The binder covers a stretch of strands and adjoining loops on a water stress and hypersensitive response domain-containing protein from Woeseia. This surface mixes acidic side chains with arginines and small hydrophobic patches. All structures and binding outcomes here come from computation, not measurement.

The target, possibly one domain of the protein: MSLLFSACASQGPAIESPVVEISSIELLELNLRRQTFRLHFDVANPNPFPLPVKSVQYTVFLESRQFASGETGSRFTVPARGESTFDISVDLDLMSTAASFASLLRSGTSRPIPYQVNGSVAVGIPFTPPLRFTQDGTILVR

The starting binder, a nanobody: DVQLQASGGGSVQAGGSLRLSCVASQNITNSNSLGWYRQVPGSQRERVALIASGKIIYAGSVEGRFTISRDNAKNSIYLQMNNLKPEDSAVYYCRALLYEKYWGQGTQVTVSS

Folding the sequences together gives this model.
């Protein structure tokens, strides 16, 4: 009886998750009623084939507090081993729970703010569940 | 103000090797995305290699021939380029995503047949 097992094959998804990072935060509008921020994301595709993205579900934390959560409705394709971008807009109302983020983001114009983003990318590839991602870093607000 | 200083370019015959280096003026950590890009006049800048989040991504045209690496203690990013081909001729730029995107000034690589 000669069963040989090669136990070393095998743990990786057939499709690698993209790398999703925040590349900038812009302050678009600041007034007494609201503050508007735009978050720019870079997406890098480690696969040797394109990723036809249907949507991106995301949650963004700044200094370990949830800052934004949502899902994009826009479709785009990340080229094979290439990159693409997407943006989100975040509106804060200074008369609500957003006041602590307004203070944090203003300090972020002079010092980096630690962030975490996680979520999933739904792709138009048959038999493929959403591809999960997580990333930390630091960012300045501009 | 962050500066990236790239070096190591030059002229080489096809089949040769070069090693590019890029030194950052601020500390680099493992959470920073680091990459090498190249550009031929009249074309858009192309990513050649990326280190991000424990992943390394190469352009298909250089996979197996080029190796990106980092040395955080020296604030340095490297690109080892082996088996160079004339189509690898370009200006090579390092890029770091630290607090925002920073680019080096570029170093010319010329590969003759």

Residues are numbered sequentially along each chain, not by an antibody scheme. The binder engages through its three variable loops, CDR1 to CDR3, and part of its framework. Each candidate modifies the running best, initially the starting design, and is compared with it.

## Candidate 1

Q: Can you tell me whether Lys101Tyr improves or worsens predicted binding to the target?

A: It improves it. In CDR3, Lys101 forms a salt bridge with target Asp42. Tyrosine hydrogen-bonds to that aspartate and lies against both it and target Ser23. The ring probably adds useful contact surface while its hydroxyl keeps a polar link. This becomes the running best.

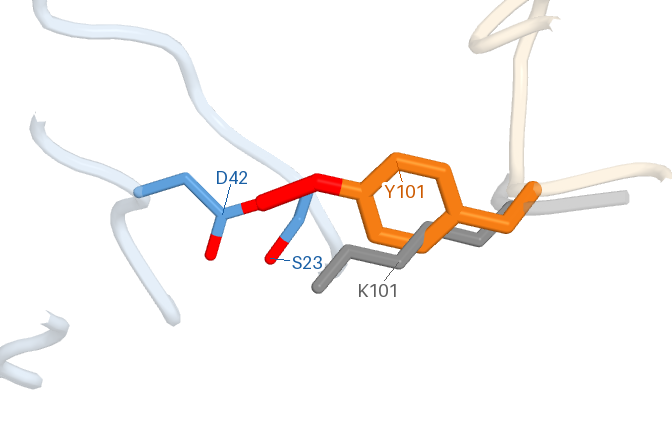
Lys101Tyr is shown with the old side chain gray, the new one orange, and target Ser23 and Asp42 blue. Each close-up shows one of several predicted models, with close polar atoms joined by dashes; some don't hold up in repeat predictions, and the text doesn't count them.

## Candidate 2

Q: Indicate whether Asn32Met raises, lowers, or preserves predicted binding.

A: It lowers it sharply. Asn32, in CDR1, has no lasting contact with the target, yet with methionine the binder finds no reliable placement. The contacts do not explain this, and the replacement is dropped.

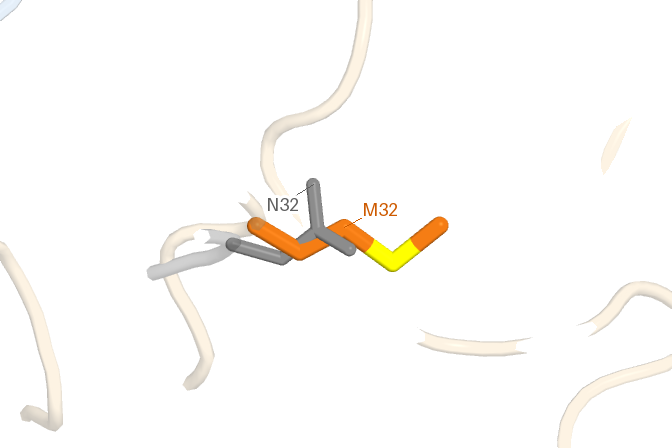
Asn32Met is shown with no target residue near enough to draw.

## Candidate 3

Q: Is the Ser33Arg/Leu97His variant a predicted improvement over the running best?

A: Yes, an improvement. In CDR1, Ser33 hydrogen-bonds to target Glu21. Arginine instead forms salt bridges with Glu21 and Glu83 and rests against Glu21 and Asp42, a natural match for this acidic cluster. In CDR3, Leu97 leans on Glu21, whereas histidine sits against target Ser23 and hydrogen-bonds to its backbone.

Elsewhere, binder Asn32, Leu50 and Ser53 gain contacts with the target's Asp136 backbone, Glu83 and Glu21, respectively, while binder Arg47 and Lys55 lose hydrogen bonds to the target backbone. The replacements share the credit and are both carried forward.

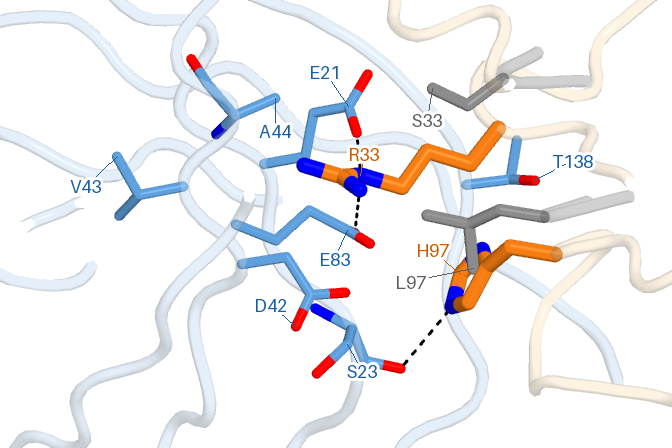
Ser33Arg/Leu97His is shown with target Glu21, Ser23, Asp42 and Glu83.

## Candidate 4

Q: Does Arg33Ser/His97Lys reduce the binder's predicted affinity?

A: Yes, it seems to fall steeply, and no convincing complex emerges. Serine cannot keep Arg33's salt bridges, and flexible lysine may not reproduce the fit of His97 at target Ser23. Serine is tolerated earlier alongside Leu97, so the lysine or the combination may be responsible.

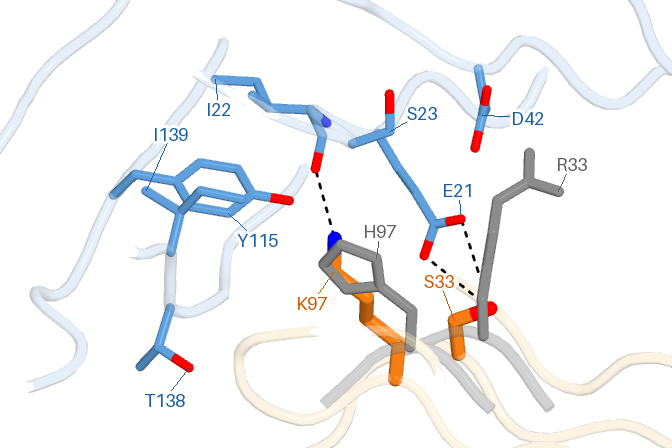
Arg33Ser/His97Lys is shown with target Glu21, Ser23 and Asp42.

## Candidate 5

Q: Can you tell me whether Arg33Tyr/Tyr99Thr improves or worsens modelled binding?

A: It worsens it greatly, leaving the binder's position uncertain. Tyrosine at 33 offers no positive charge to the acidic cluster. In CDR3, Tyr99 lies over target Pro112, Ile139 and Leu140, a hydrophobic patch that threonine would cover less fully. Neither change can be singled out.

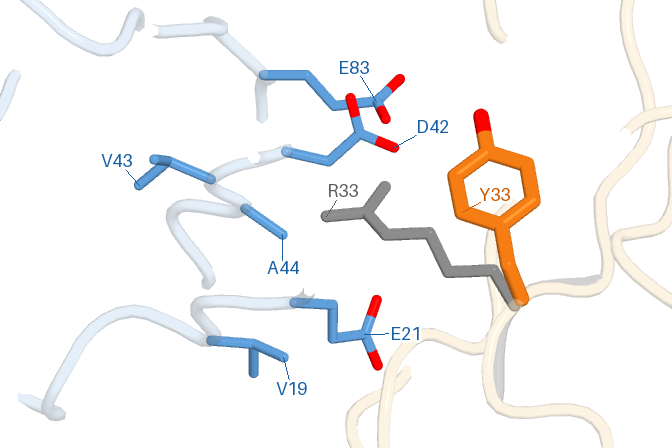
Arg33Tyr is laid onto the earlier design's pose near target Glu21, Asp42 and Glu83.

## Candidate 6

Q: Indicate whether Arg33Tyr/Ser53Gly raises, lowers, or preserves expected binding.

A: It lowers it substantially, with no dependable pose. Ser53, in CDR2, hydrogen-bonds to target Glu21 and Gln135, and glycine lacks its hydroxyl. With Arg33 also gone, Glu21 probably loses support from both loops.

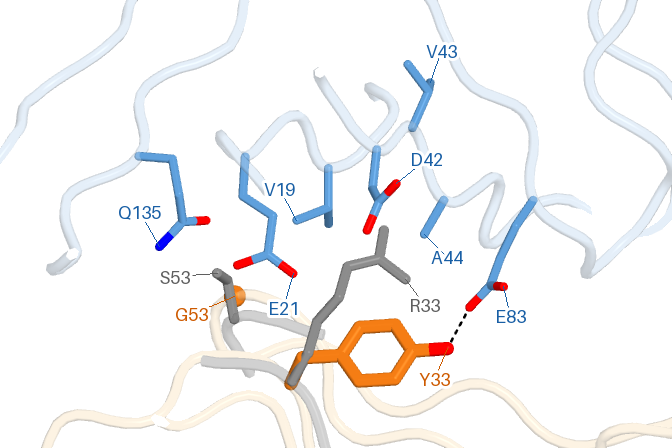
Arg33Tyr/Ser53Gly is shown with target Glu21, Asp42, Glu83 and Gln135.

## Candidate 7

Q: Is the Asn32Met/Tyr99Gly variant expected to bind better than the running best?

A: Yes, it is a step forward. Glycine gives up Tyr99's contacts with the hydrophobic patch but makes a backbone-to-backbone hydrogen bond with target Leu140, against which binder Glu100 now also settles. Removing the ring may let CDR3 lie closer.

Met32 loses asparagine's hydrogen bond to the target's Asp136 backbone and makes no steady contact. Hydrogen bonds from binder Ser53 to Gln135 and from binder Leu98 to Thr138 also disappear. Asn32Met fares badly alone in an earlier background, so its effect apparently depends on context. Both replacements join the running best.

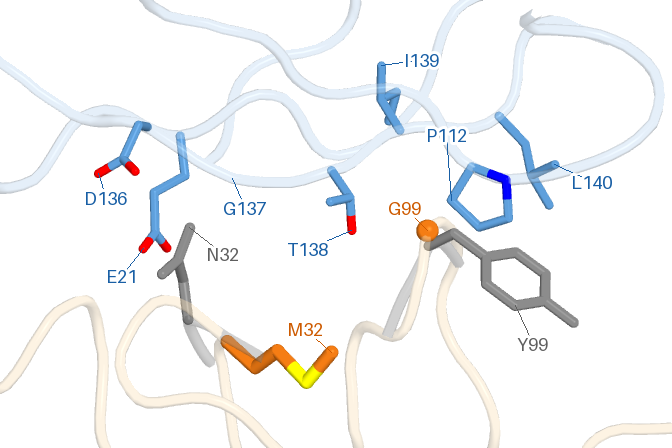
Asn32Met/Tyr99Gly is shown with target Pro112, Asp136, Ile139 and Leu140.

## Candidate 8

Q: Does Ser53Ala/Tyr101Asn reduce computed affinity for the target?

A: Yes, it seems to drop markedly, and the complex becomes uncertain. Alanine has no hydroxyl to offer target Glu21. Asparagine can form hydrogen bonds but may be too short to replace Tyr101 against target Asp42. Either loss could matter.

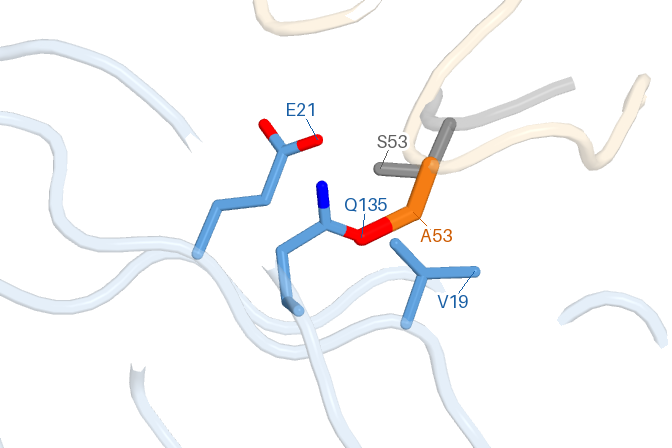
Ser53Ala is shown with target Val19, Glu21 and Gln135.

## Candidate 9

Q: Can you tell me whether Ile57Thr/Leu98Thr improves or worsens predicted binding?

A: It worsens it considerably, with no trustworthy placement. Ile57, in CDR2, nestles against target Ala44, Asn45, Pro46 and Arg81, where smaller, more polar threonine may fit poorly. Leu98, in CDR3, only grazes target Pro112, although it could help shape its own loop.

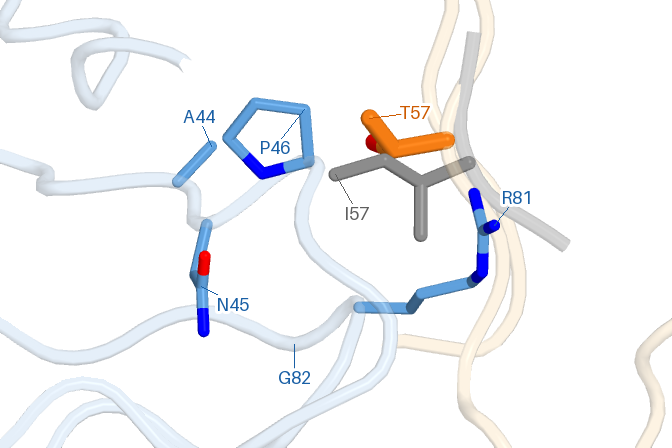
Ile57Thr is shown with target Ala44, Asn45, Pro46 and Arg81.

## Candidate 10

Q: Indicate whether Ser31Gly/Gly99Asn raises, lowers, or preserves modelled binding.

A: It lowers it heavily, and the binder has no clear pose. Ser31, in CDR1, rests on target Asp136, and glycine removes its side chain. Asparagine at 99 might disturb the backbone pairing with target Leu140. Size alone is an unlikely explanation, since the starting design accommodates tyrosine there.

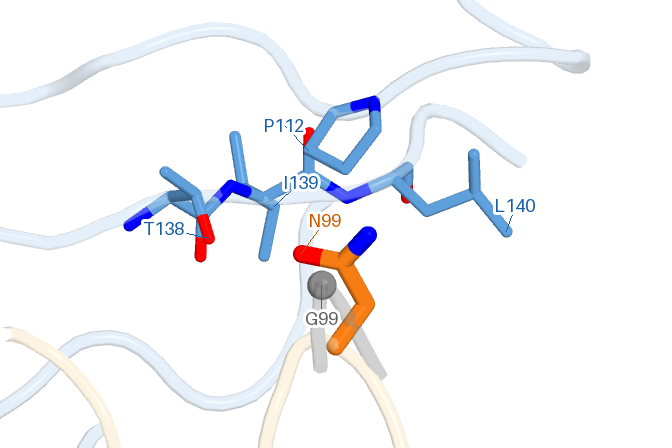
Gly99Asn is shown with target Pro112, Thr138, Ile139 and Leu140.

## Candidate 11

Q: Is the Arg33Tyr/Ile57Thr variant an improvement in predicted binding?

A: No, it is a large step backward, without a credible complex. It removes the charge facing target Glu21 and Glu83 and shrinks the side chain beside target Ala44 and Pro46. Both replacements appear in other unfavorable pairs, but neither is tested alone.

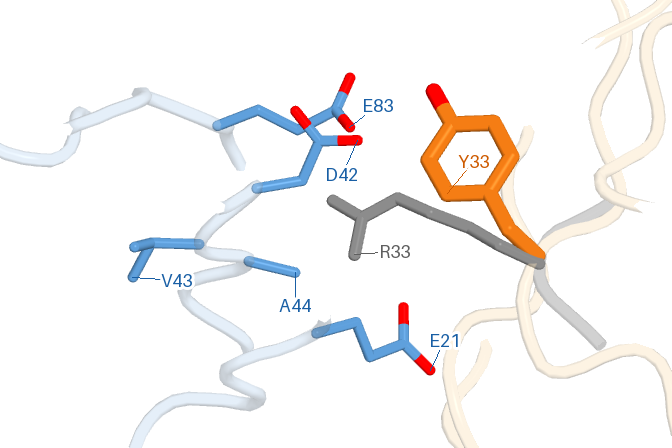
Arg33Tyr is superimposed on the earlier design's pose beside target Glu21, Asp42 and Glu83.

## Candidate 12

Q: Does Ile57Tyr reduce the binder's expected affinity?

A: Yes, it seems to decrease dramatically, and no reliable pose remains. This single replacement shows that position 57 is sensitive. The surface around target Ala44, Pro46 and Arg81 probably suits a compact hydrophobic side chain better than a long aromatic one.

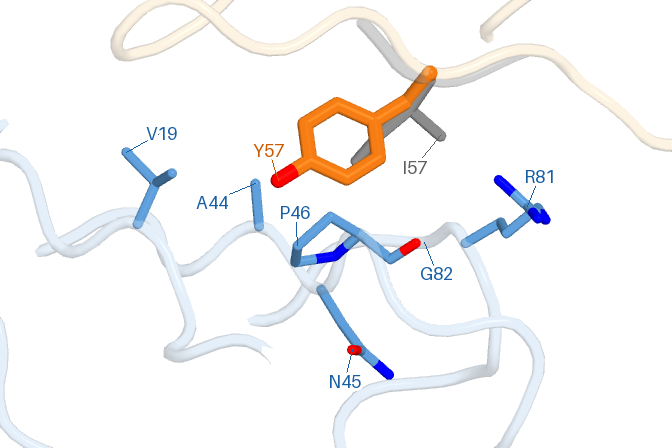
Ile57Tyr is laid onto the earlier design's pose near target Ala44, Asn45, Pro46 and Arg81.

## Candidate 13

Q: Can you tell me whether Glu100Gly improves or worsens computed binding?

A: It worsens it severely, leaving the placement unresolved. Glu100, in CDR3, forms a salt bridge with target Arg142 and lies against Leu140. Glycine can supply neither side-chain contact and, next to Gly99, may make the loop too flexible.

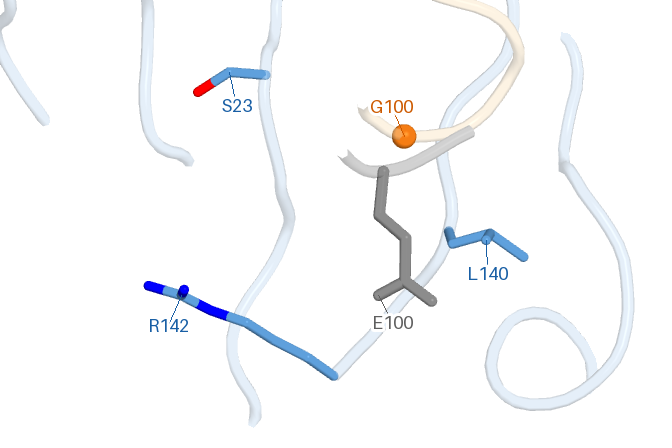
Glu100Gly is shown with target Ser23, Leu140 and Arg142.

## Candidate 14

Q: Indicate whether Ser31Leu/Tyr102Trp raises, lowers, or preserves predicted binding.

A: It lowers it steeply, with no convincing pose. Leucine would put a larger, nonpolar group where Ser31 meets target Asp136. Tyr102, at the end of CDR3, only brushes target Leu140, so its contacts say little about tryptophan's effect.

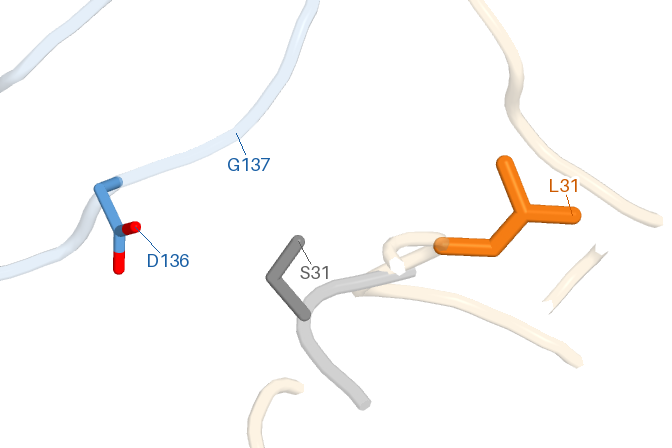
Ser31Leu is laid onto the earlier design's pose near target Asp136 and Gly137.

## Candidate 15

Q: Is the Arg33Glu variant predicted to bind better than the running best?

A: No, it is far worse, and its position on the target is uncertain. Glutamate would replace arginine's salt bridges with a negative charge among target Glu21, Asp42 and Glu83. Repulsion is the likely cause.

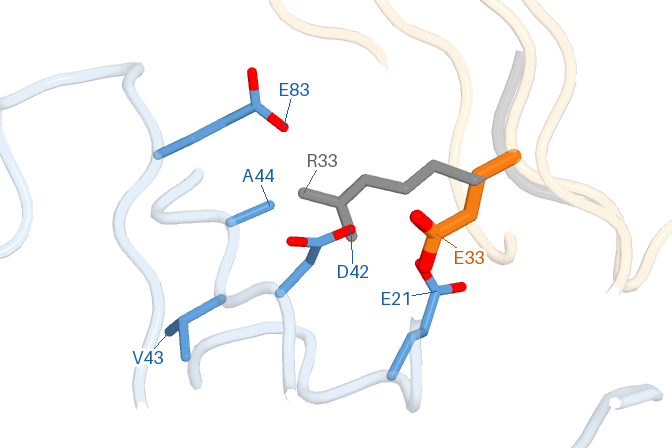
Arg33Glu is overlaid on the earlier design's pose beside target Glu21, Asp42 and Glu83.

## Candidate 16

Q: Does Arg33His/Ser53Gln reduce modelled affinity for the target?

A: Yes, it seems to decrease greatly. Histidine touches and hydrogen-bonds to target Glu21 but lacks arginine's salt bridges. Gln53 keeps a hydrogen bond to Glu21, adds one to the Asp136 backbone, and lies against Val19, Glu21 and Gln135.

Binder Lys55 trades its salt bridge with target Glu16 for a hydrogen bond to the Ser17 backbone, while binder Leu50 and Ala52 lose their contacts with Glu83 and Val19, respectively. The new contacts apparently cannot offset these losses.

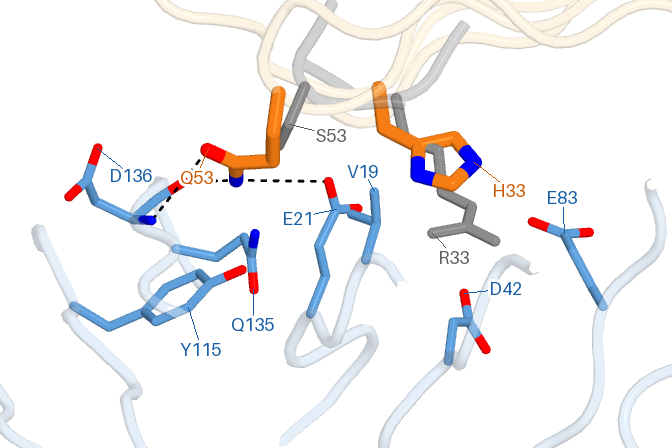
Arg33His/Ser53Gln is shown with target Val19, Glu21, Gln135 and Asp136.

## Candidate 17

Q: Can you tell me whether Ala52Met/Tyr58Glu improves or worsens expected binding?

A: It worsens it substantially. In CDR2, Ala52 touches target Val19, and methionine extends to Glu21, Asp42 and Ala44 as well. Position 58 only skims target Arg81 with either side chain. Binder Arg33 gains a salt bridge with Asp42, and Ser53 and Lys55 gain hydrogen bonds, while Leu50 leaves Glu83. These mostly added contacts do not explain the decline, though methionine might crowd the acidic cluster.

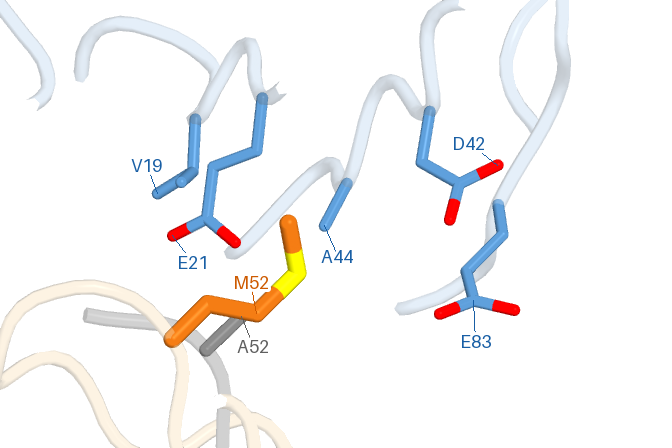
Ala52Met is shown with target Val19, Glu21, Asp42 and Ala44.

## The overall best

Candidate 7 is the best design, carrying Asn32Met/Ser33Arg/Leu97His/Tyr99Gly/Lys101Tyr. It is predicted to bind far better than the starting design, with a confidently modelled interface.

Its sequence: DVQLQASGGGSVQAGGSLRLSCVASQNITNSMRLGWYRQVPGSQRERVALIASGKIIYAGSVEGRFTISRDNAKNSIYLQMNNLKPEDSAVYYCRAHLGEYYWGQGTQVTVSS

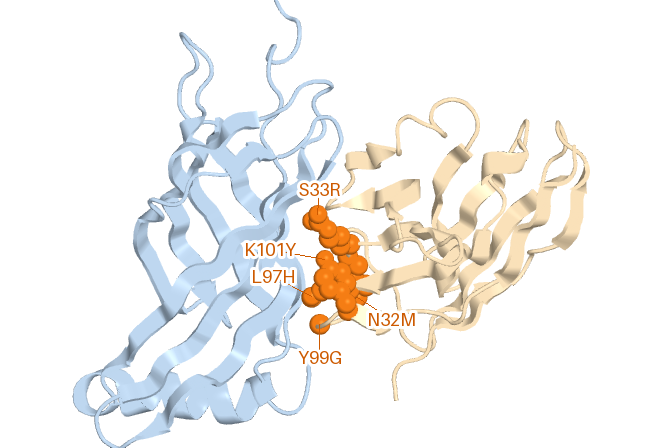
The whole final complex has the target pale blue, the binder pale orange, and side chains that differ from the start as orange spheres.

## What this target wants

The predictions favor positive charge facing the target's Glu21, Asp42 and Glu83. Binder Arg33 supplies it, supported by framework Arg47 at Glu83. Small polar Ser53 also bonds to Glu21, while Ala52 touches Val19 and Lys55 pairs with Glu16. Binder position 57 appears to need a compact hydrophobic side chain beside target Ala44 and Pro46.

In CDR3, they favor polar rings, with His97 at target Ser23 and Tyr101 at Asp42. Gly99 pairs with the target's Leu140 backbone, and acidic Glu100 meets Arg142. The evidence for His97 and Gly99 comes from paired replacements.

The clearest changes to avoid are glutamate at binder position 33, tyrosine at 57 and glycine at 100. Every candidate that gives up Arg33 or alters Ser31 or Ser53 also fares much worse, though nearly all carry a second change. Extra contacts alone do not ensure better predicted binding.